# Nanobody design against a Psychromonas periplasmic mercury ion-binding protein

Target sequence: MKKIFIILSLLMMANISLAAEQTVSLNVPTMTCPVCPFTVEKALKGVDGVISADVSFVGKMAKVTFDDQKITAAALTAATKNAGYPSTLKN

Starting nanobody (VHH): QVQLVESGGGLVQAGGSLRLSCAASGRTYKLTATGWFRQAPGKERESVAAIQLKVKPSHYADSVKGRFTISRDNSKNTVYLQMNSLKPEDTAVYYCAADARDEDDSEDSEFYWGQGTQVTVSS

Predicted starting complex, target first:
């Protein structure tokens, strides 16, 4: 009885872990001004479920890590589009 | 054409301060936005700070927030980067960049880079 409860608890802990984060790259070709990368960063970080956003002005890209149990990559491209910076998912 | 000239770089010990200046010269152009970028050896040029010259908020990379301040002197057509609590990780060539609009041509702005100024932070 007690050994069965311990095994069951360990299995439940294992189910909680680690598969929640994904990282994707967005192509954001309209980032052409000194302020643009900060506007894109703010739009991405404003999405609930985004953990980090690294925006490259030179590369015209954003690298976004997010909780894939809360959002999908579509929420990211929608956020940049709504901020005036349409983006596409890089392969 | 607009020329952007950075100054104020140099060698400083960790914890020290520097103030970079970006002066615009050339024909009468209206700067609309100015930013600072940096490039460490072997790394991509990255955004540090930016300011829209007619609109209020300044913007900063997370790695410099609370330590760096971008500001403008309208009377001198000059933008500054005040760099406090400097770290060895701040060592880079710092570039000024700007959007500028020709006063006689109201169409599009053009993007300009400065030549860069070296900042070296020793431990």
């Amino acid at each position: 009885m007690k050994k069965i409860f311990i095994i069951l608890s360990l299995l439940m802990m294992a189910n909680i872990s680690l598969a929640a984060e994904q990282t994707v790259s967005l192509n954001v070709p309209t980032m052409t001004c000194p302020v643009c990368p900060f506007t894109v960063e703010k739009a991405l970080k404003g999405v609930d479920g985004v953990i980090s956003a690294d925006v490259s002005f030179v590369g015209k890209m954003a690298k976004v890590t997010f909780d894939d149990q809360k959002i999908t990559a579509a929420a990211l491209t929608a956020a940049t589009k709504n901020a005036g910076y349409p983006s596409t998912l890089k392969n | 054409q607009v020329q952007l000239v950075e100054s104020g770089g140099g060698l400083v010990q960790a914890g020290g301060s520097l103030r970079l200046s970006c002066a615009a010269s050339g024909r009468t152009y209206k700067l609309t936005a100015t930013g600072w970028f940096r490039q460490a050896p072997g790394k991509e040029r990255e955004s540090v700070a930016a300011i829209q010259l007619k609109v209020k908020p300044s913007h900063y990379a997370d790695s410099v927030k609370g330590r760096f301040t971008i500001s403008r002197d309208n009377s001198k057509n000059t933008v500054y980067l005040q760099m406090n609590s400097l770290k060895p990780e701040d060592t880079a060539v710092y570039y000024c960049a700007a959007d500028a609009r020709d006063e006689d041509d109201s169409e599009d702005s053009e993007f300009y880079w400065g030549q860069g100024t070296q900042v070296t932070v020793s431990s």

The site on the target, a periplasmic mercury ion-binding protein from Psychromonas, centres on the loop residues Thr32, Cys33 and Pro34 and the helical Val35 and Phe38. Phe57 lies in a second loop, flanked by Ser56, Val58 and Gly59, while Glu41 and Lys45 add charge along the helix. Residues are numbered sequentially along each chain, without an antibody numbering scheme. All structures and outcomes here are model predictions, and none has been tested experimentally.

In the starting design, the binder's Phe37, Phe111 and Trp113 gather around target Phe57, with Phe37, Phe111 and Ala33 also meeting target Pro34. Binder Ser47, Ala50 and His59 cover target Phe38. Binder Glu44 hydrogen-bonds to target Ser56 and the Gly59 backbone, and binder Asp62 forms a salt bridge with target Lys45, close to the like-charged Glu41. Each trial makes swaps in the binder and is compared with the parent sequence, the best design up to that point.

Trial 1. R101L, E107G and F111Y vs. the parent sequence: a large predicted binding advantage to the parent. CDR3 positions 101 and 107 make no lasting target contact before or after. Binder Phe111, also in CDR3, lies against target Cys33, Pro34 and Phe57, whereas Tyr111 gives up Pro34 and reaches Thr32. The added hydroxyl may displace the ring from a nonpolar seat, though the other swaps could contribute.

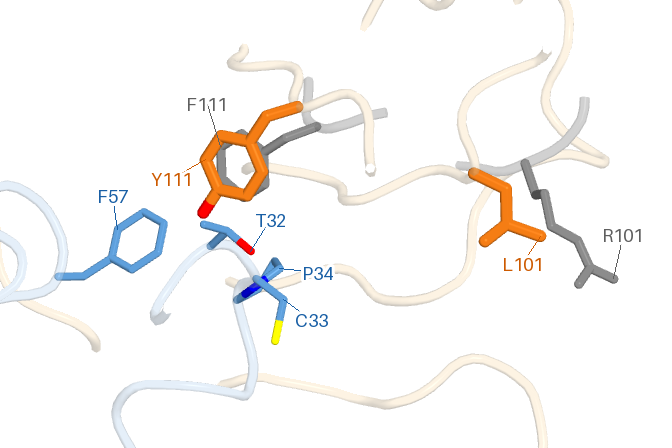
F111Y and R101L with target Thr32, Cys33, Pro34 and Phe57, showing old side chains in gray, new ones in orange and target residues in blue. Only one of the repeated predictions is pictured each time, with dashes for its possible hydrogen bonds; only those that persist from model to model count as bonds in the text.

Trial 2. Grafting T34V and L53W onto the parent sequence is predicted to improve its grip on the target. Binder residue 34, in CDR1, only grazes target Pro34 as either threonine or valine, and residue 53, in CDR2, has no steady contact in either form. Valine keeps threonine's shape without the hydroxyl and might steady the nanobody locally, but the contacts do not explain the gain. Both swaps are carried forward.

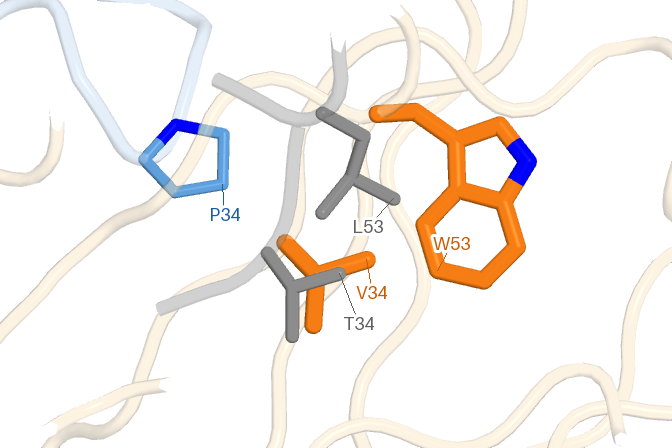
T34V and L53W with target Pro34.

Trial 3. Our model suggests that G35M with F111M strongly hinders recognition of the target. The variant cannot be placed reliably, so its contacts are unknown. Binder Gly35, in CDR1, lies at the edge of target Pro34, where methionine may find no room. Met111 stays hydrophobic but lacks the flat ring that meets target Cys33, Pro34 and Phe57. The parent stays.

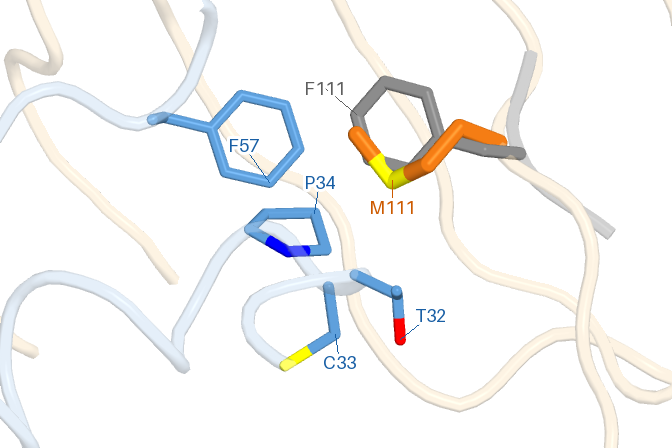
F111M laid onto the earlier design's pose, with target Thr32, Cys33, Pro34 and Phe57.

Trial 4. Q52N and F111Y vs. the parent sequence: predicted binding favors the parent by a wide margin. In CDR2, Gln52 rests against target Val35, which the shorter Asn52 hardly reaches. Tyr111 hydrogen-bonds to target Thr32 but leaves Cys33, Pro34 and Phe57, and binder Ala33 also loses Pro34. The new polar bond seems a poor exchange for that nonpolar packing.

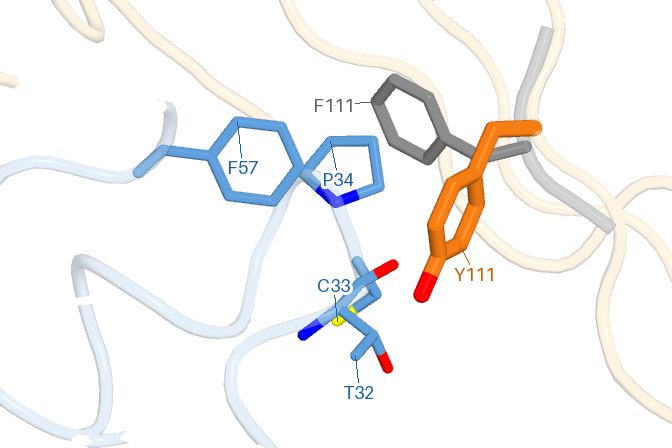
F111Y with target Thr32, Cys33, Pro34 and Phe57.

Trial 5. Grafting A50S and S109M onto the parent sequence is expected to loosen its grip considerably. Ser50, in CDR2, meets target Pro34, Val35 and Phe38 just as alanine does, and binder Asp99 gains contact with Pro34. CDR3 residue 109 has no persistent contact either way. No lost contact explains the result, but burying a hydroxyl among nonpolar side chains may be costly.

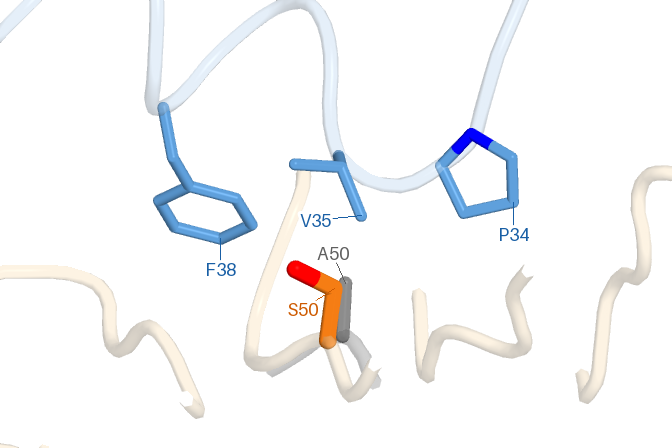
A50S with target Pro34, Val35 and Phe38.

Trial 6. Our model suggests that A50I, I51W and H59A together severely hinder recognition, leaving no dependable pose. In the parent's CDR2, Ala50 fits against target Pro34, Val35 and Phe38, Ile51 skims Val35, and His59 covers Val35 and Phe38. The swaps add bulk at 50 and 51 and remove a ring at 59, so crowding and lost coverage are both plausible.

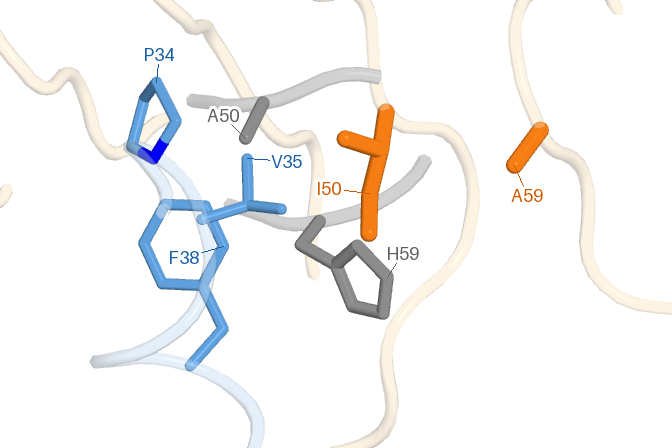
A50I and H59A with target Pro34, Val35 and Phe38.

Trial 7. Q52E, K56G and E110I vs. the parent sequence: the predicted binding advantage goes to the variant. Glu52 only brushes target Val35, which Gln52 contacts more fully, while positions 56 in CDR2 and 110 in CDR3 form no steady contact before or after. The contacts leave this gain unexplained, although they suggest that close packing by residue 52 is dispensable. All three swaps join the parent.

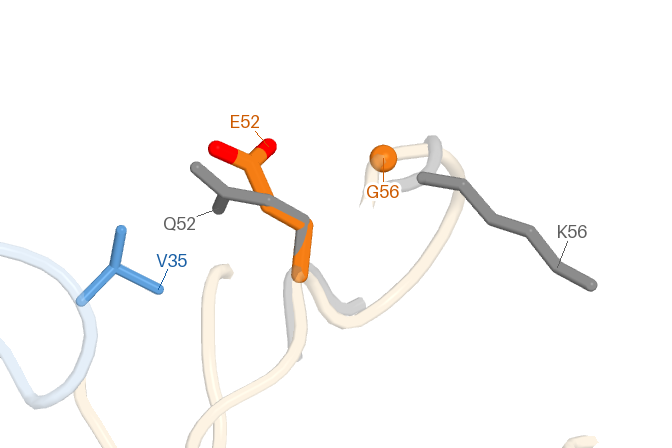
Q52E and K56G with target Val35.

Trial 8. Grafting A50V, I51Y and E52T onto the parent sequence is predicted to weaken its grip sharply. No reliable complex emerges. Binder Ile51 and Glu52 are marginal to target Val35, whereas Ala50 sits directly against Pro34, Val35 and Phe38. Even valine may be too large there, though the bulky Tyr51 could also distort CDR2.

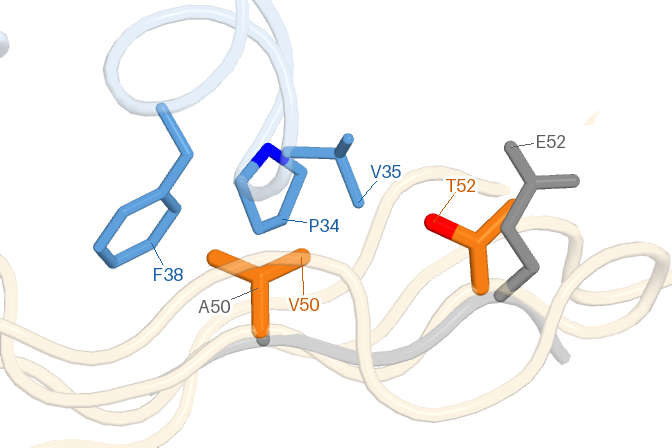
A50V and E52T laid onto the earlier design's pose, with target Pro34, Val35 and Phe38.

Trial 9. Our model suggests that V34T, A50N, I51V and F111Y greatly impair recognition, and the variant's position is uncertain. Binder residues 34 and 51 touch the target only lightly in the parent. Asn50 and Tyr111 bring polar groups to two positions that meet target Pro34, a plausible cost that cannot be separated from the other swaps.

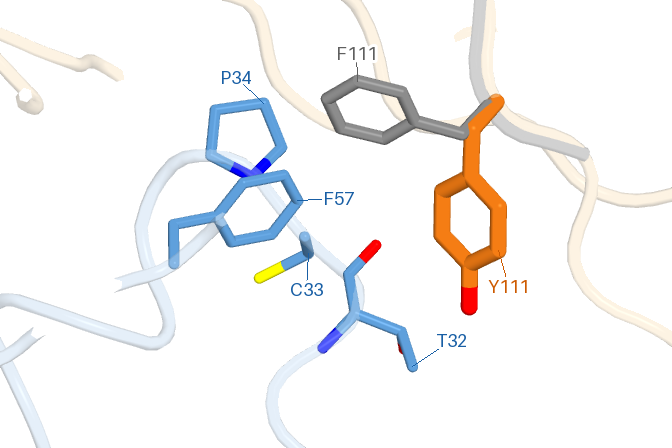
F111Y laid onto the earlier design's pose, with target Thr32, Cys33, Pro34 and Phe57.

Trial 10. L31D, R101L and F111Y vs. the parent sequence: the parent is far ahead in predicted binding. Binder positions 31, in CDR1, and 101 have no stable contact in either design. Tyr111 keeps target Cys33, Pro34 and Phe57, adds Thr32, and hydrogen-bonds to the Cys33 backbone. These richer contacts do not explain the loss; the cost may lie in taking the hydroxyl out of water or in changes to the binder's loops.

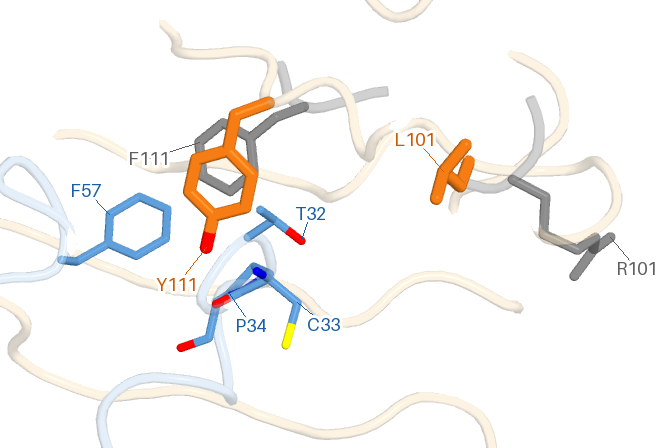
F111Y and R101L with target Thr32, Cys33, Pro34 and Phe57.

Trial 11. Grafting L31D, D102L, D104E and F111Y onto the parent sequence loosens its predicted grip substantially. Of these positions, only 111 holds the target steadily. Tyrosine keeps target Phe57 and gains Thr32 but loses Cys33 and Pro34. Binder Glu44 also parts from target Val58, which suggests a shift extending to the framework.

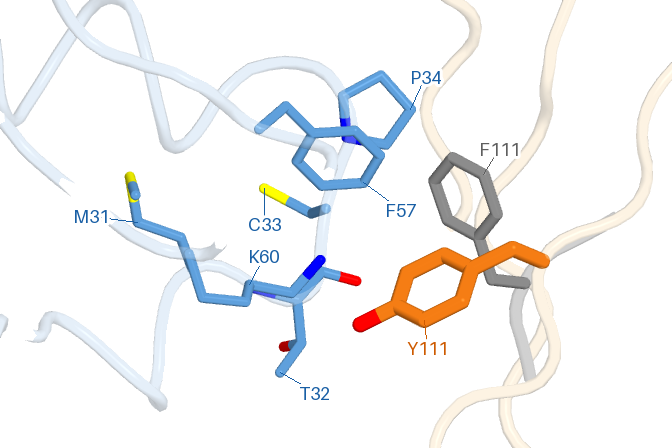
F111Y with target Met31, Thr32, Cys33, Pro34, Phe57 and Lys60.

Trial 12. Our model suggests that I51S with F111Y hinders recognition a great deal. Binder residue 51 remains at the fringe of target Val35, while Tyr111 meets Thr32 and Cys33 and loses Pro34 and Phe57. Tyrosine reaches Thr32 in every reliable pose, often at the expense of nonpolar contacts. It is the common thread in these losses, but is never tried alone.

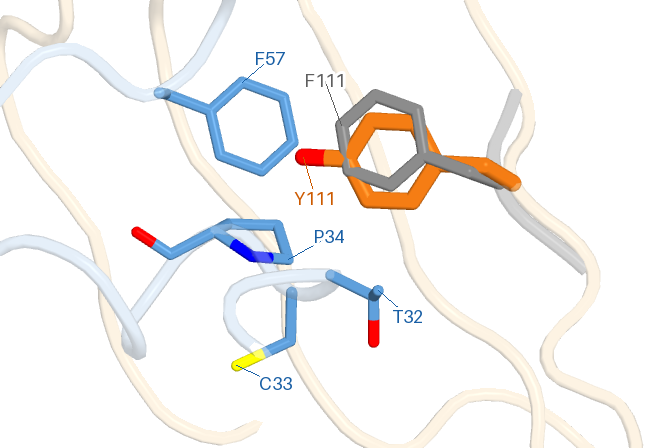
F111Y with target Thr32, Cys33, Pro34 and Phe57.

Trial 13. K30S, A33S, D99S and D102T vs. the parent sequence: advantage to the variant in predicted binding. In CDR1, Ser33 contacts target Val35 where Ala33 meets Pro34. In CDR3, Ser99 keeps aspartate's contact with target Cys33 without its charge, which may make burial easier. Positions 30 and 102 remain without steady contacts. Binder Ser109 gains a hydrogen bond to target Thr32, and Phe111 now reaches Thr32 while keeping its other partners. No single swap can be credited, and all four are carried forward.

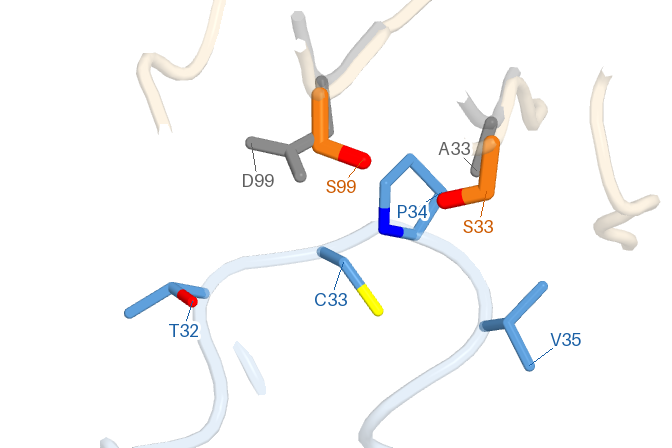
D99S and A33S with target Thr32, Cys33, Pro34 and Val35.

Trial 14. Grafting E52L, A97P and F111I onto the parent sequence is predicted to loosen its grip markedly. Leu52 hardly touches target Val35, like the glutamate before it. Pro97, in CDR3, lies closer against target Pro34 than alanine does, but may strain the binder's backbone. Ile111 retains target Pro34 and Phe57 and loses Thr32 and Cys33, suggesting that a branched side chain cannot span what the ring covers.

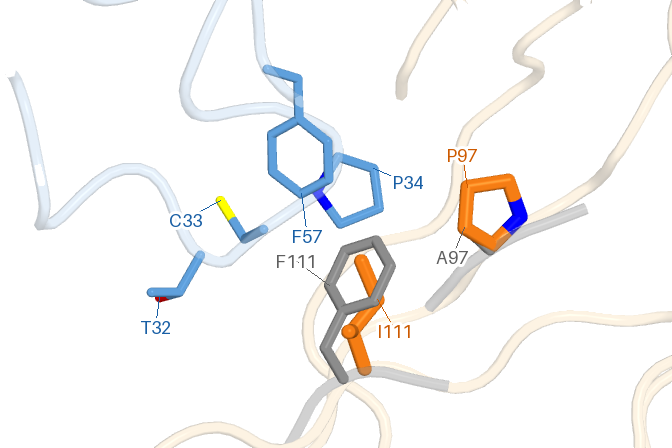
F111I and A97P with target Thr32, Cys33, Pro34 and Phe57.

Trial 15. Our model suggests that A50K with H59Q seriously hinders recognition, with no trustworthy pose. Lysine puts a long, charged side chain where binder Ala50 meets target Pro34, Val35 and Phe38. Glutamine removes the His59 ring from Val35 and Phe38. Both seem ill suited to this nonpolar patch.

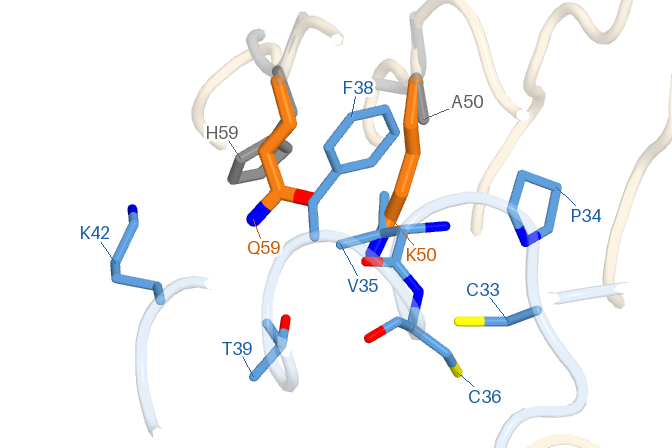
A50K and H59Q laid onto the earlier design's pose, with target Cys33, Pro34, Val35, Cys36, Phe38, Thr39 and Lys42.

Trial 16. S33Y, A50I and A97V vs. the parent sequence: a large computed binding advantage to the parent. The variant has no well-defined placement. Each swap enlarges a small binder residue beside target Pro34 or Val35, so crowding is a likely explanation.

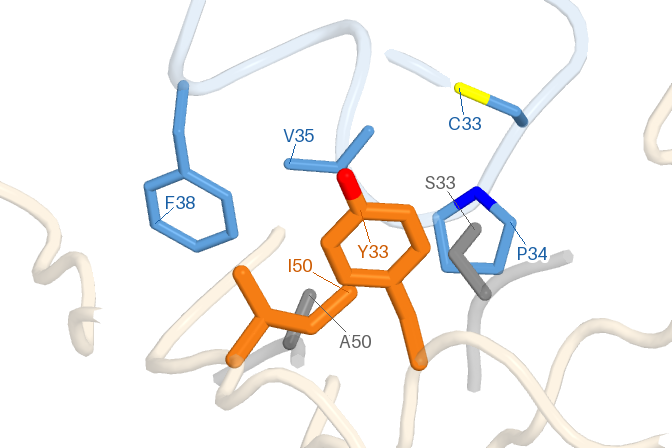
A50I and S33Y with target Cys33, Pro34, Val35 and Phe38.

The best design overall comes from trial 13 and carries K30S, A33S, T34V, Q52E, L53W, K56G, D99S, D102T and E110I. Its predicted binding is far better than the starting design's, and its interface is modelled with confidence.

Final sequence: QVQLVESGGGLVQAGGSLRLSCAASGRTYSLTSVGWFRQAPGKERESVAAIEWKVGPSHYADSVKGRFTISRDNSKNTVYLQMNSLKPEDTAVYYCAASARTEDDSEDSIFYWGQGTQVTVSS

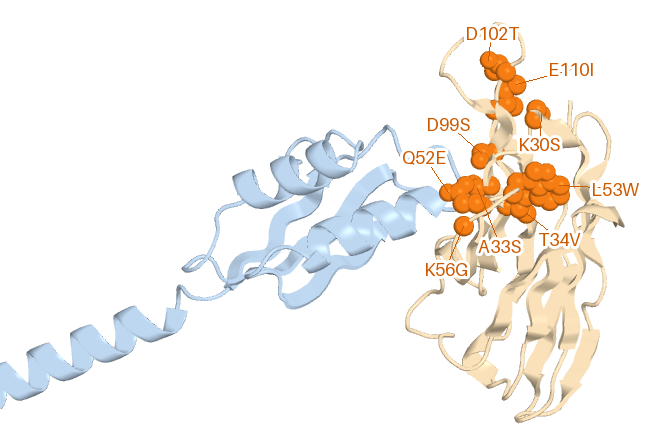
The final complex, with the target in pale blue, the binder in pale orange and side chains that differ from the start as orange spheres.

The predictions favor a binder that surrounds target Pro34 and Phe57 with aromatic side chains: Phe37 and Phe111 against both, and Trp113 against Phe57. Over target Val35 and Phe38 they favor a small, nonpolar Ala50 together with His59, with Ser47 also meeting Phe38. Small, uncharged serines at binder positions 33, 99 and 109 suit target Val35, Cys33 and Thr32, respectively. Binder Glu44 hydrogen-bonding to target Ser56 and Asp62 pairing with target Lys45 complete the interface, though the framework contacts are never varied.

The predictions argue against tyrosine, methionine or isoleucine at binder position 111, anything larger or more polar than alanine at 50, replacement of His59, and added bulk beside target Pro34 and Val35. Each of these appears only alongside other swaps, so the individual preferences are inferences. The predicted gains all come from changing peripheral loop residues while leaving Ala50, His59 and Phe111 in place.